# Mutating a minibinder against gamma-glutamylcyclotransferase

The target is gamma-glutamylcyclotransferase from Rhabditida.

Target sequence: MSQKASNTDNCFYYFAYGSNLLDERMHLQIKSAKYVSTGVLLNYRLGFYDHGLRWMGAVASVEQSKGDEVWGCVWHVPWSFSDDLDIQESSYHRLDVNVKVESSVIICRTYQYSNPNRQRKLPSPHYKLVIISGAIEHSLPSDYIKKLKAIKDNGYKGPIALDLIVLKYLNSNTHN

Starting binder: MTVKEKLRKIYKELLEIQQEVSNMVEEEEKKGDPEDLKMAEDIRQAVVETVKVFDKKLGMYGI

The two are predicted to dock like this:
Amino acid sequence: MSQKASNTDNCFYYFAYGSNLLDERMHLQIKSAKYVSTGVLLNYRLGFYDHGLRWMGAVASVEQSKGDEVWGCVWHVPWSFSDDLDIQESSYHRLDVNVKVESSVIICRTYQYSNPNRQRKLPSPHYKLVIISGAIEHSLPSDYIKKLKAIKDNGYKGPIALDLIVLKYLNSNTHN
Amino acid sequence: MTVKEKLRKIYKELLEIQQEVSNMVEEEEKKGDPEDLKMAEDIRQAVVETVKVFDKKLGMYGI
């Protein structure tokens, strides 16, 4: 009987396109996650829906959309953190996707927002900033980053209950 | 109900209250009284700091 006993990582591939693009956010709960590569999910589009209480704005998701693409990060995540990742993404369901990495394809777990009656809405400036900062940190394509920057936000001016470095000024915006 | 289960229930309610106090701030912004706005903002900040405590001390970074 053959086992994958040589897989010392005992890990799965995770494709992140939202706040887990940012190393600091990813490692708040999943400290041993390892960045593998930037990748692209073909024939999907990024969208924002409803209102999440974590980010005080619309939550990100991916939907099938012929000819469109979603860029993100491929993470190597220990199976011991699989439940923690599910909890972080509790309004989402698992989806297995083919992510193109250079000339290869990696089958990754990703998360798709579960609400079938979802409405398009705007992300908070905080959420948008975290996503863009992660995209820059991992050198996602400049044209994709331009598209992220062009997304309108909902104008929320208050703090977010996360102490991320990139959010320092937005969270301290109490001295207008 | 265990203490742990009670804390998880309170955490979910804190996130909902975070939205409600944010609505209070928006309402006070419309009224234009700086002292009332400051009070609402202080309440919002107190709720936010409590959520941070739950995240950091109790490992609840979910939802």
């Amino acid at each position: 009987m053959s086992q994958k006993a040589s897989n010392t990582d005992n890990c799965f591939y995770y494709f992140a396109y939202g706040s887990n693009l940012l190393d600091e956010r990813m490692h708040l709960q999943i400290k041993s996650a390892k960045y593998v590569s930037t990748g692209v999910l073909l024939n999907y589009r990024l969208g924002f829906y409803d209102h999440g209480l974590r980010w005080m704005g619309a939550v990100a998701s991916v939907e099938q959309s012929k000819g469109d693409e979603v860029w993100g990060c491929v993470w190597h995540v220990p199976w011991s953190f699989s439940d923690d990742l599910d909890i972080q993404e509790s309004s989402y369901h698992r989806l297995d996707v083919n992510v193109k990495v250079e000339s290869s394809v990696i089958i990754c777990r990703t998360y798709q927002y579960s609400n079938p009656n979802r409405q398009r809405k705007l992300p908070s400036p905080h959420y948008k900033l975290v996503i863009i900062s992660g995209a820059i940190e991992h050198s996602l394509p400049s044209d994709y980053i331009k598209k992220l920057k062009a997304i309108k936000d909902n104008g929320y001016k208050g703090p977010i209950a996360l102490d991320l470095i990139v959010l320092k000024y937005l969270n301290s915006n109490t001295h207008n | 109900m265990t203490v742990k289960e009670k804390l998880r229930k309170i955490y979910k309610e804190l996130l909902e209250i975070q939205q409600e106090v944010s609505n209070m701030v928006e309402e006070e912004e419309k009224k234009g009284d700086p002292e009332d706005l400051k009070m609402a903002e202080d309440i919002r900040q107190a709720v936010v700091e409590t959520v941070k405590v739950f995240d950091k001390k109790l490992g609840m970074y979910g939802i």

All structures and binding outcomes here were predicted from modeled complexes, and none was measured.

1. The first mutant, R44Q/Q45Y, changed helix 2 of the starting binder, our initial template. Arg44 lay against the target's Pro159, and Gln45 grazed Pro159 and Thr174. The result was a predicted loss. The mutant could not be placed reliably, leaving the cause unclear.

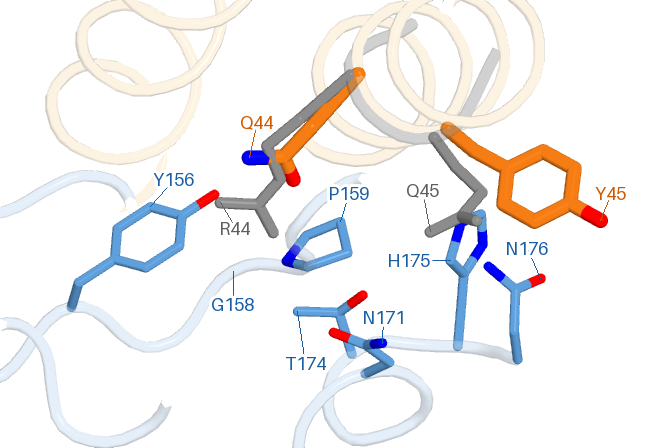
R44Q/Q45Y near target Tyr156, Pro159 and Thr174, with old side chains gray, new ones orange and target residues blue. Only one of the repeated predictions is pictured each time, with dashes for its possible hydrogen bonds; the text goes by what most predictions agree on, which may be fewer bonds.

2. L15Y/V48L enlarged Leu15 in helix 1, which touched target Leu53, and Val48 in helix 2, which touched target Pro159 and Ala161. The pair was predicted to weaken binding sharply and gave no dependable pose. Crowding at either hydrophobic contact is a possible explanation.

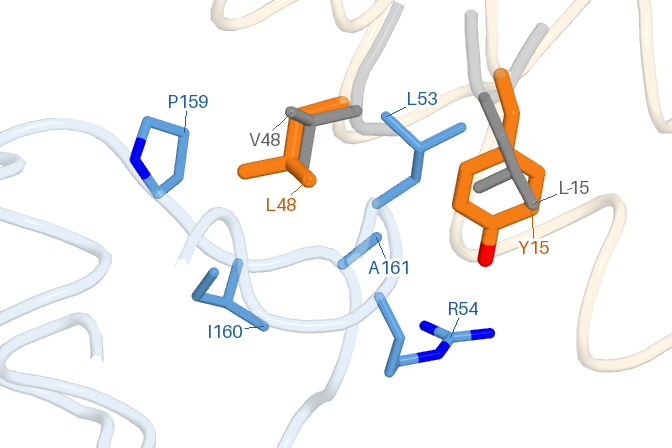
L15Y/V48L, overlaid on the template's pose, with target Leu53, Pro159 and Ala161.

3. Q45Y/V48I/I63N revisited Gln45 and Val48, both near target Pro159, and replaced the C-terminal Ile63, which skimmed target Arg54, Ile87, Gln88 and Ser90. A predicted gain made this the new template. Ile48 kept valine's contacts, Tyr45 found no steady partner, and Asn63 lightly touched target Arg25, Trp55, Glu89 and their neighbors. Asparagine may suit that largely polar pocket, but no mutation can be credited alone.

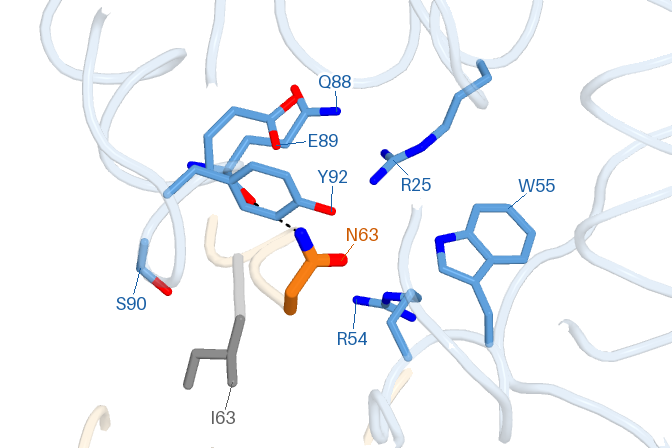
I63N among target Arg25, Trp55, Gln88 and Glu89.

4. I48V/D55S restored valine against target Pro159 and Ala161 and removed Asp55, a helix 2 residue salt-bridged to target Arg54. This mutant was more likely to bind, by the model, and became the template. Val48 kept the same partners and Ser55 hydrogen-bonded to Arg54. The binder's Met60 backbone also engaged Arg54, while its Gln18 met target Met56. Neutral partners apparently sufficed for that arginine.

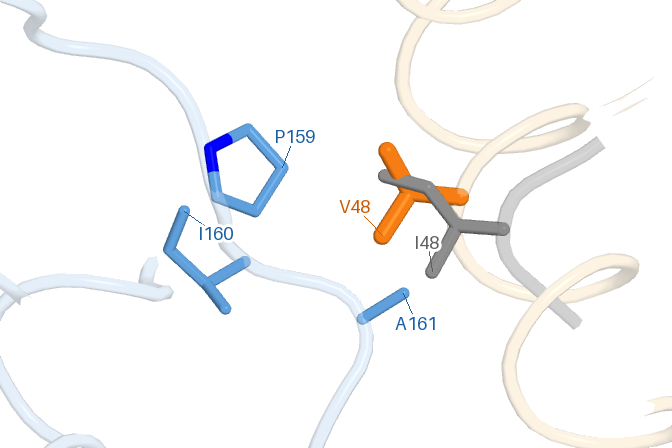
I48V beside target Pro159, Ile160 and Ala161.

5. K52D/G59P altered Lys52 in helix 2, which rested on target Ala161 and formed a salt bridge with Asp163, and Gly59 in the tail, whose backbone bonded to target Gln29. The predicted loss was large, with no trustworthy placement. Aspartate would probably repel Asp163, and proline could distort the tail.

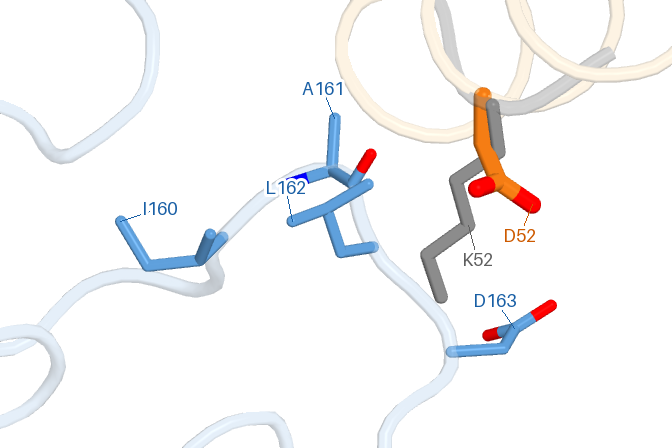
K52D, overlaid on the template's pose, near target Ala161 and Asp163.

6. E41M/Y61V replaced Glu41, which lay against target His175 from helix 2, and the tail's Tyr61. That tyrosine contacted target Leu28, Gln29 and Leu162, with backbone bonds to Arg25 and Gln29. Predicted binding fell steeply, and the complex was uncertain. Valine may be too small to cover the two leucines.

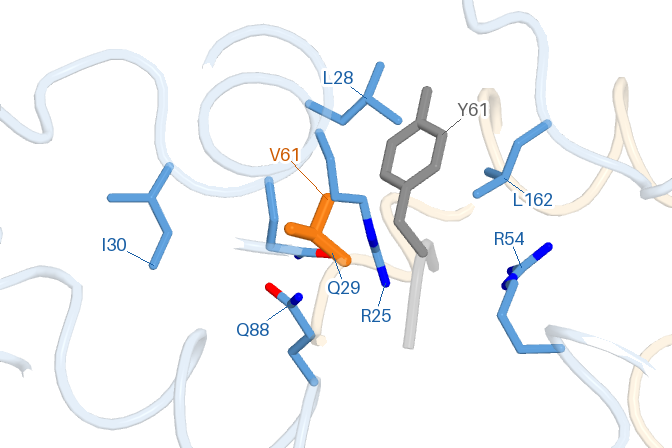
Y61V, overlaid on the template's pose, with target Leu28, Gln29 and Leu162.

7. In Q18M/S22R/N63Q, the outgoing Gln18 of helix 1 bonded to the target's Leu53 backbone and touched Met56, while Ser22 brushed target Met56 and Tyr156. Asn63 by now hydrogen-bonded to target Arg25, Trp55 and Glu89, and backbone to backbone with Gln88. The mutant was far less likely to bind, by the model, and had no reliable pose. Methionine cannot reproduce Gln18's bond, and a longer amide might misalign Asn63's network.

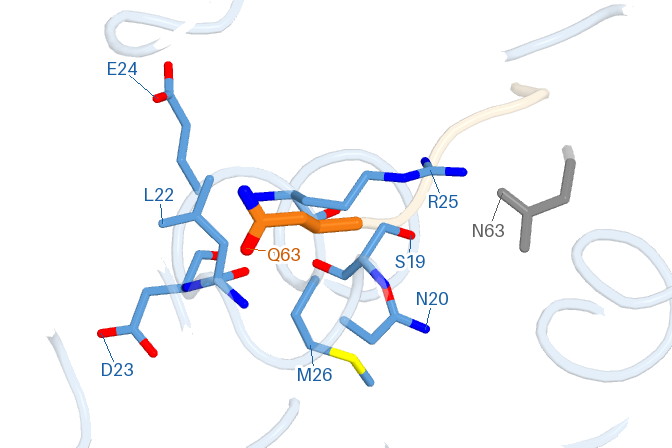
N63Q, overlaid on the template's pose, near target Ser19 and Arg25.

8. Y45H/K52M/N63L exchanged Tyr45, which had no steady partner, Lys52, paired with target Asp163, and Asn63, bonded into the pocket at target Glu89. A large predicted loss followed, without a credible complex. Giving up both the salt bridge and the amide's hydrogen bonds is a plausible cause.

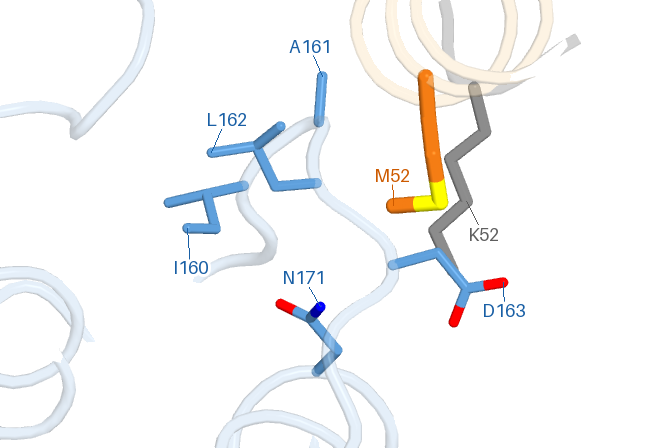
K52M near target Ala161 and Asp163.

9. Q18K/E29Q changed two helix 1 residues: Gln18, at target Leu53 and Met56, and Glu29, which made no lasting contact. It was predicted to weaken binding greatly, and its placement was unresolved. Gln18 is the likelier culprit, since a charged amine may fit poorly between hydrophobic side chains.

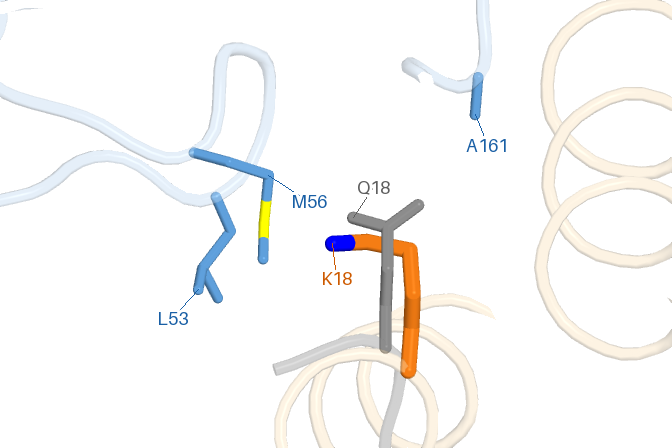
Q18K, overlaid on the template's pose, with target Leu53 and Met56.

10. Q19Y/G62L enlarged Gln19 in helix 1, which hydrogen-bonded to target His51 and touched Leu53 and Met56, and the tail's Gly62, whose backbone bonded to target Arg54. The model gave a large predicted loss and no firm pose. Either site may lack room for the added bulk.

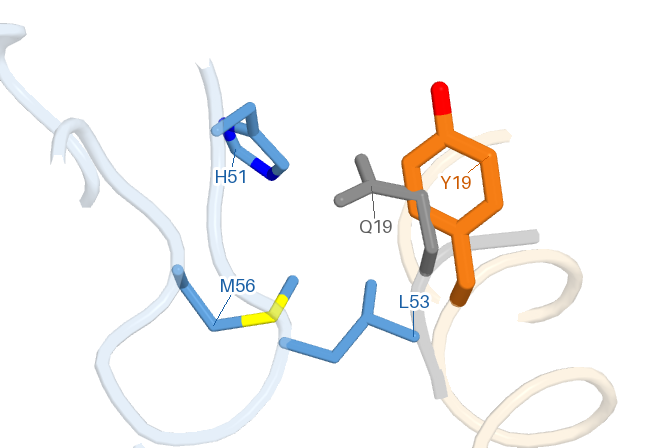
Q19Y, overlaid on the template's pose, with target His51, Leu53 and Met56.

11. Y11Q/L37N/Y61Q replaced Tyr11 in helix 1, hydrogen-bonded to target Arg54, Leu37 in helix 2, without a steady partner, and Tyr61, set against target Leu28 and Leu162. Binding was predicted to weaken severely. Gln11 only grazed Arg54, Asn37 stayed out of contact, and Gln61 left the leucines for a backbone bond to Arg54. The binder's Gly62 lost its Arg54 bond, and Asn63 traded side-chain bonds for backbone ones, suggesting that the tail had shifted without its aromatic anchor.

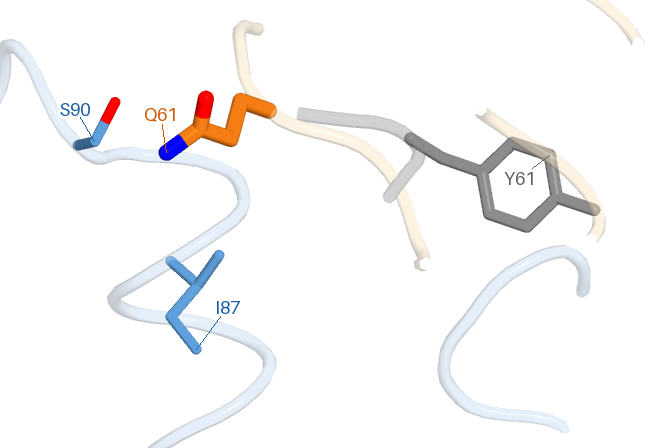
Y61Q, with the old binder overlaid on the new pose, near target Ile87 and Ser90.

12. E16D/R44Q shortened Glu16 in helix 1, at the edge of target Leu53, and neutralized Arg44, against target Pro159. The pair was predicted to strengthen binding and became the template. Asp16 remained peripheral, whereas Gln44 kept Pro159 and added a hydrogen bond to target Tyr156, the likeliest source of the gain. Gln44 with Tyr45 had been a predicted loss in the first mutant, so the surrounding sequence appears to matter.

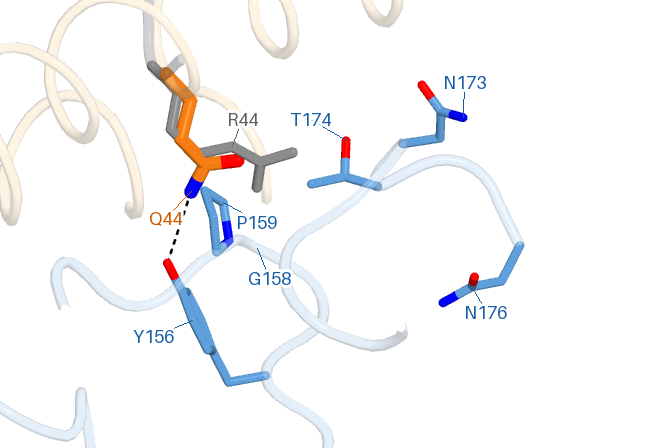
R44Q with target Tyr156, Gly158 and Pro159.

13. D16N/E41M/Q44W changed Asp16, just reaching target Leu53, Glu41, now only skimming target Thr174 and His175, and Gln44, bonded to target Tyr156. It brought a large predicted loss. Asn16 stayed marginal, Met41 settled against His175, and Trp44 covered target Tyr156, Gly158 and Pro159. The extra packing seemingly did not repay the loss of the Tyr156 bond and of binder Gln18's contact with target Met56.

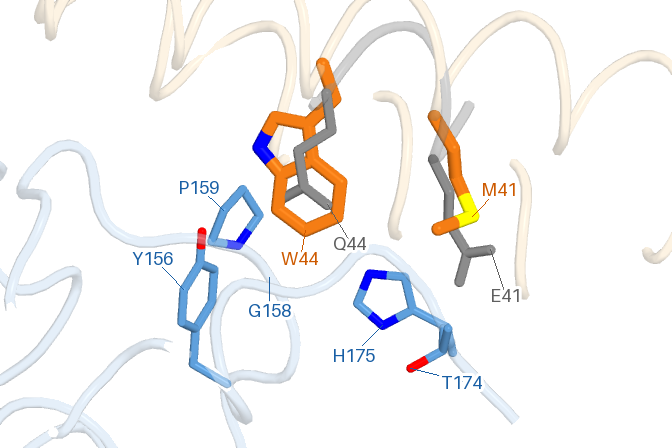
Q44W/E41M with target Tyr156, Pro159 and His175.

14. E41K/Y61F reversed the charge of Glu41, near target Thr174 and His175, and removed the hydroxyl from Tyr61, at target Leu28 and Leu162. By the model, this mutant was much less likely to bind. Lys41 scarcely reached Thr174. Phe61 still met the leucines but lacked the backbone bonds to target Arg25 and Gln29. The binder also lost bonds from Met60 and Gly62 to target Arg54, and from Gln44 to Tyr156. The hydroxyl may help position the tail, though the charge reversal could equally be responsible.

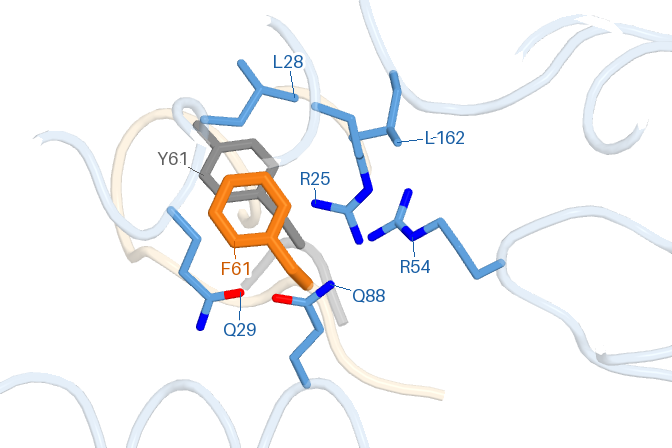
Y61F with target Arg25, Leu28, Gln29 and Leu162.

15. Q44R/Y45Q/N63I restored three starting residues. Gln44 had bonded to target Tyr156, and Asn63 to Arg25, Trp55 and Glu89. Tyr45 now lay along target Pro159, Ser172 and Asn173, bonding to the Ser172 backbone. The reversion produced a large predicted loss and no dependable pose, consistent with these polar contacts mattering collectively.

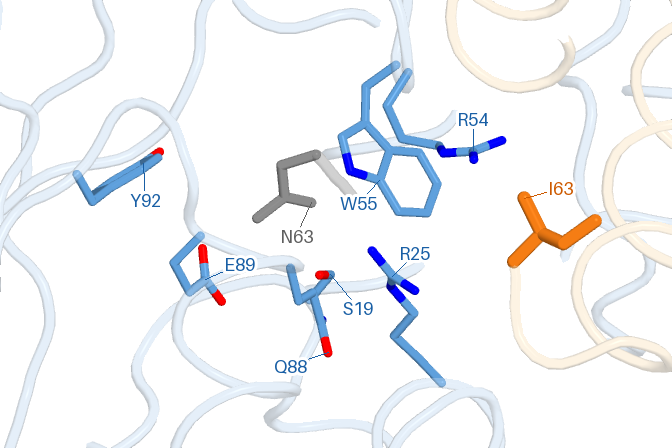
N63I, overlaid on the template's pose, among target Arg25, Trp55 and Glu89.

16. Q18L/Q19M/Y45S replaced the side chains bonded to the target's Leu53 backbone, His51 and Ser172 backbone, respectively. It was predicted to weaken binding. Leu18 still touched target Met56 and Met19 touched Leu53, while Ser45 only brushed Pro159 and Thr174. Those hydrogen bonds were gone, and hydrophobic contact apparently could not compensate.

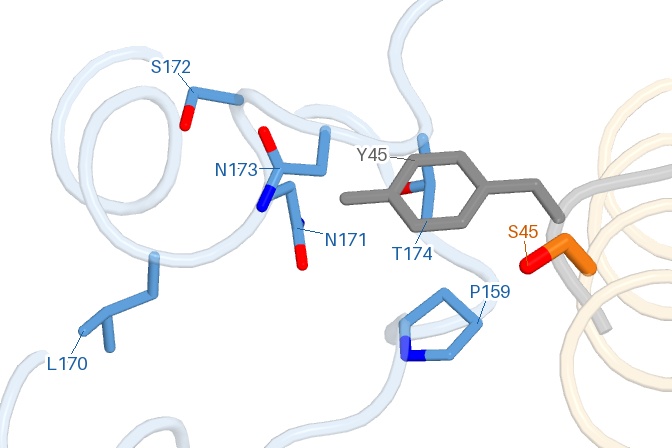
Y45S near target Pro159, Ser172 and Thr174.

17. Y45I/K52V put branched hydrophobic residues in place of Tyr45, at target Pro159 and Ser172, and Lys52, at target Ala161 and Asp163. The predicted loss was large. Ile45 found no steady partner, Val52 retained only Ala161, and binder Gln18 left target Met56. Every mutant lacking Lys52 fared this poorly, which points to the salt bridge, although each carried other mutations.

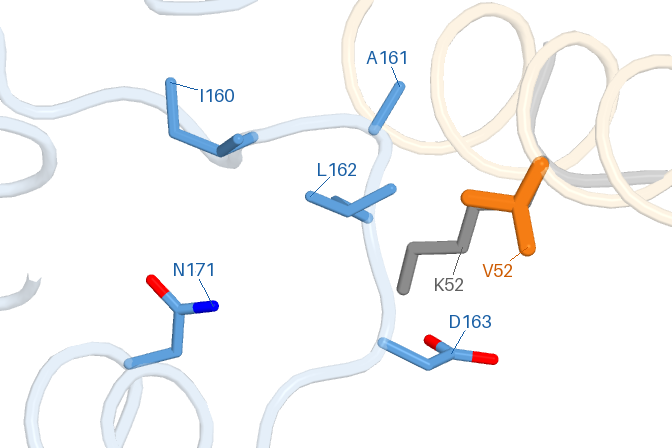
K52V beside target Ala161 and Asp163.

18. Y11M/Q18L removed the helix 1 side chains that bonded to target Arg54 and the Leu53 backbone. The mutant was less likely to bind, by the model. Met11 made no lasting contact, and Leu18 leaned on Leu53. Binder Gln19 lost its bond to target His51, Gln44 moved from target Tyr156 and Pro159 to Met56, and Val48 picked up target Ile160. The original bonds may help hold both helices in register.

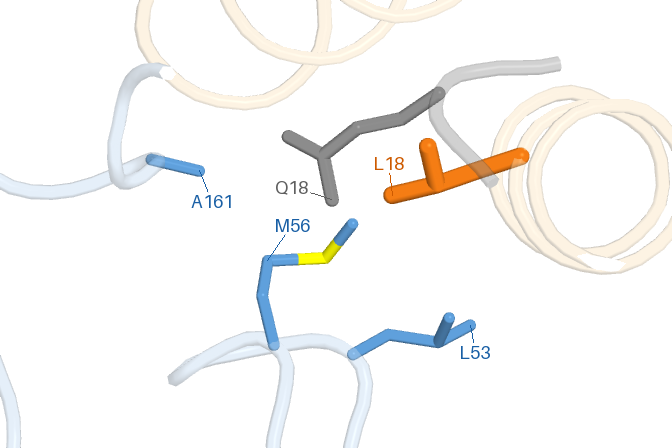
Q18L with target Leu53 and Met56.

19. Y45L/N63R replaced Tyr45, along target Pro159, Ser172 and Asn173, and Asn63, bonded to target Arg25, Trp55 and Glu89. Predicted binding was essentially unchanged, and the template stayed. Leu45 merely grazed Pro159, but Arg63 hydrogen-bonded to target Ser19, Leu85, Asp86 and Gln88 and lay against Tyr92 and Tyr111. Binder Leu15 and Met60 also gained contacts around target Ile87 to Glu89. These may have offset losses at positions 18, 44, 45 and 60.

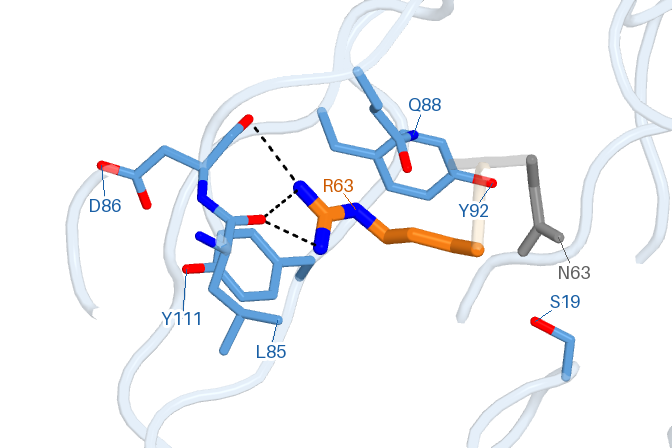
N63R, with the old binder overlaid on the new pose, among target Ser19, Asp86, Gln88 and Tyr92.

The best design was mutant 12, carrying E16D/R44Q/Q45Y/D55S/I63N. It showed a large predicted gain over the start and a confidently modeled interface.

Final binder: MTVKEKLRKIYKELLDIQQEVSNMVEEEEKKGDPEDLKMAEDIQYAVVETVKVFSKKLGMYGN

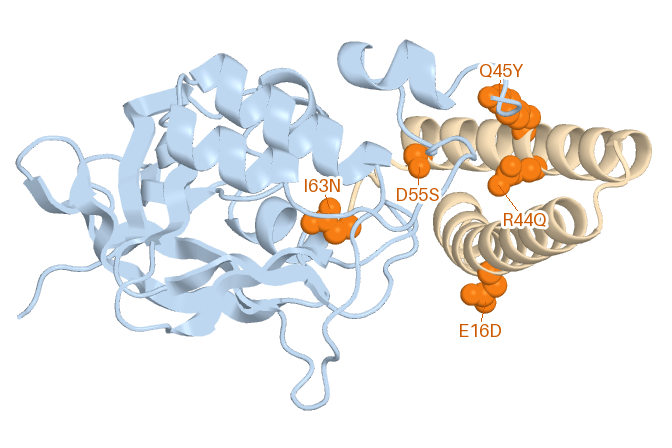
The final complex, with the target pale blue, the binder pale orange and side chains that differ from the start as orange spheres.

For this target, the predictions favor polar side chains on helix 1: Tyr11 for the target's Arg54, Gln18 for its Leu53 backbone and Gln19 for its His51. On helix 2, they favor compact valines at 48 and 51 against the target's Pro159 to Ala161 loop, lysines at 52 and 56 for its Asp163, Gln44 for its Tyr156, and Tyr45 along its Ser172 and Asn173. Position 55 need not be acidic.

In the tail, they favor Tyr61 against target Leu28 and Leu162, glycines at 59 and 62 for backbone bonding, and a hydrogen-bonding side chain at 63, either asparagine or possibly arginine. They disfavor trading the interface's hydrogen bonds for hydrophobic bulk, removing the charge at 52, and replacing Glu41 or Tyr61. Because every mutant combined mutations, these preferences for individual positions remain inferences.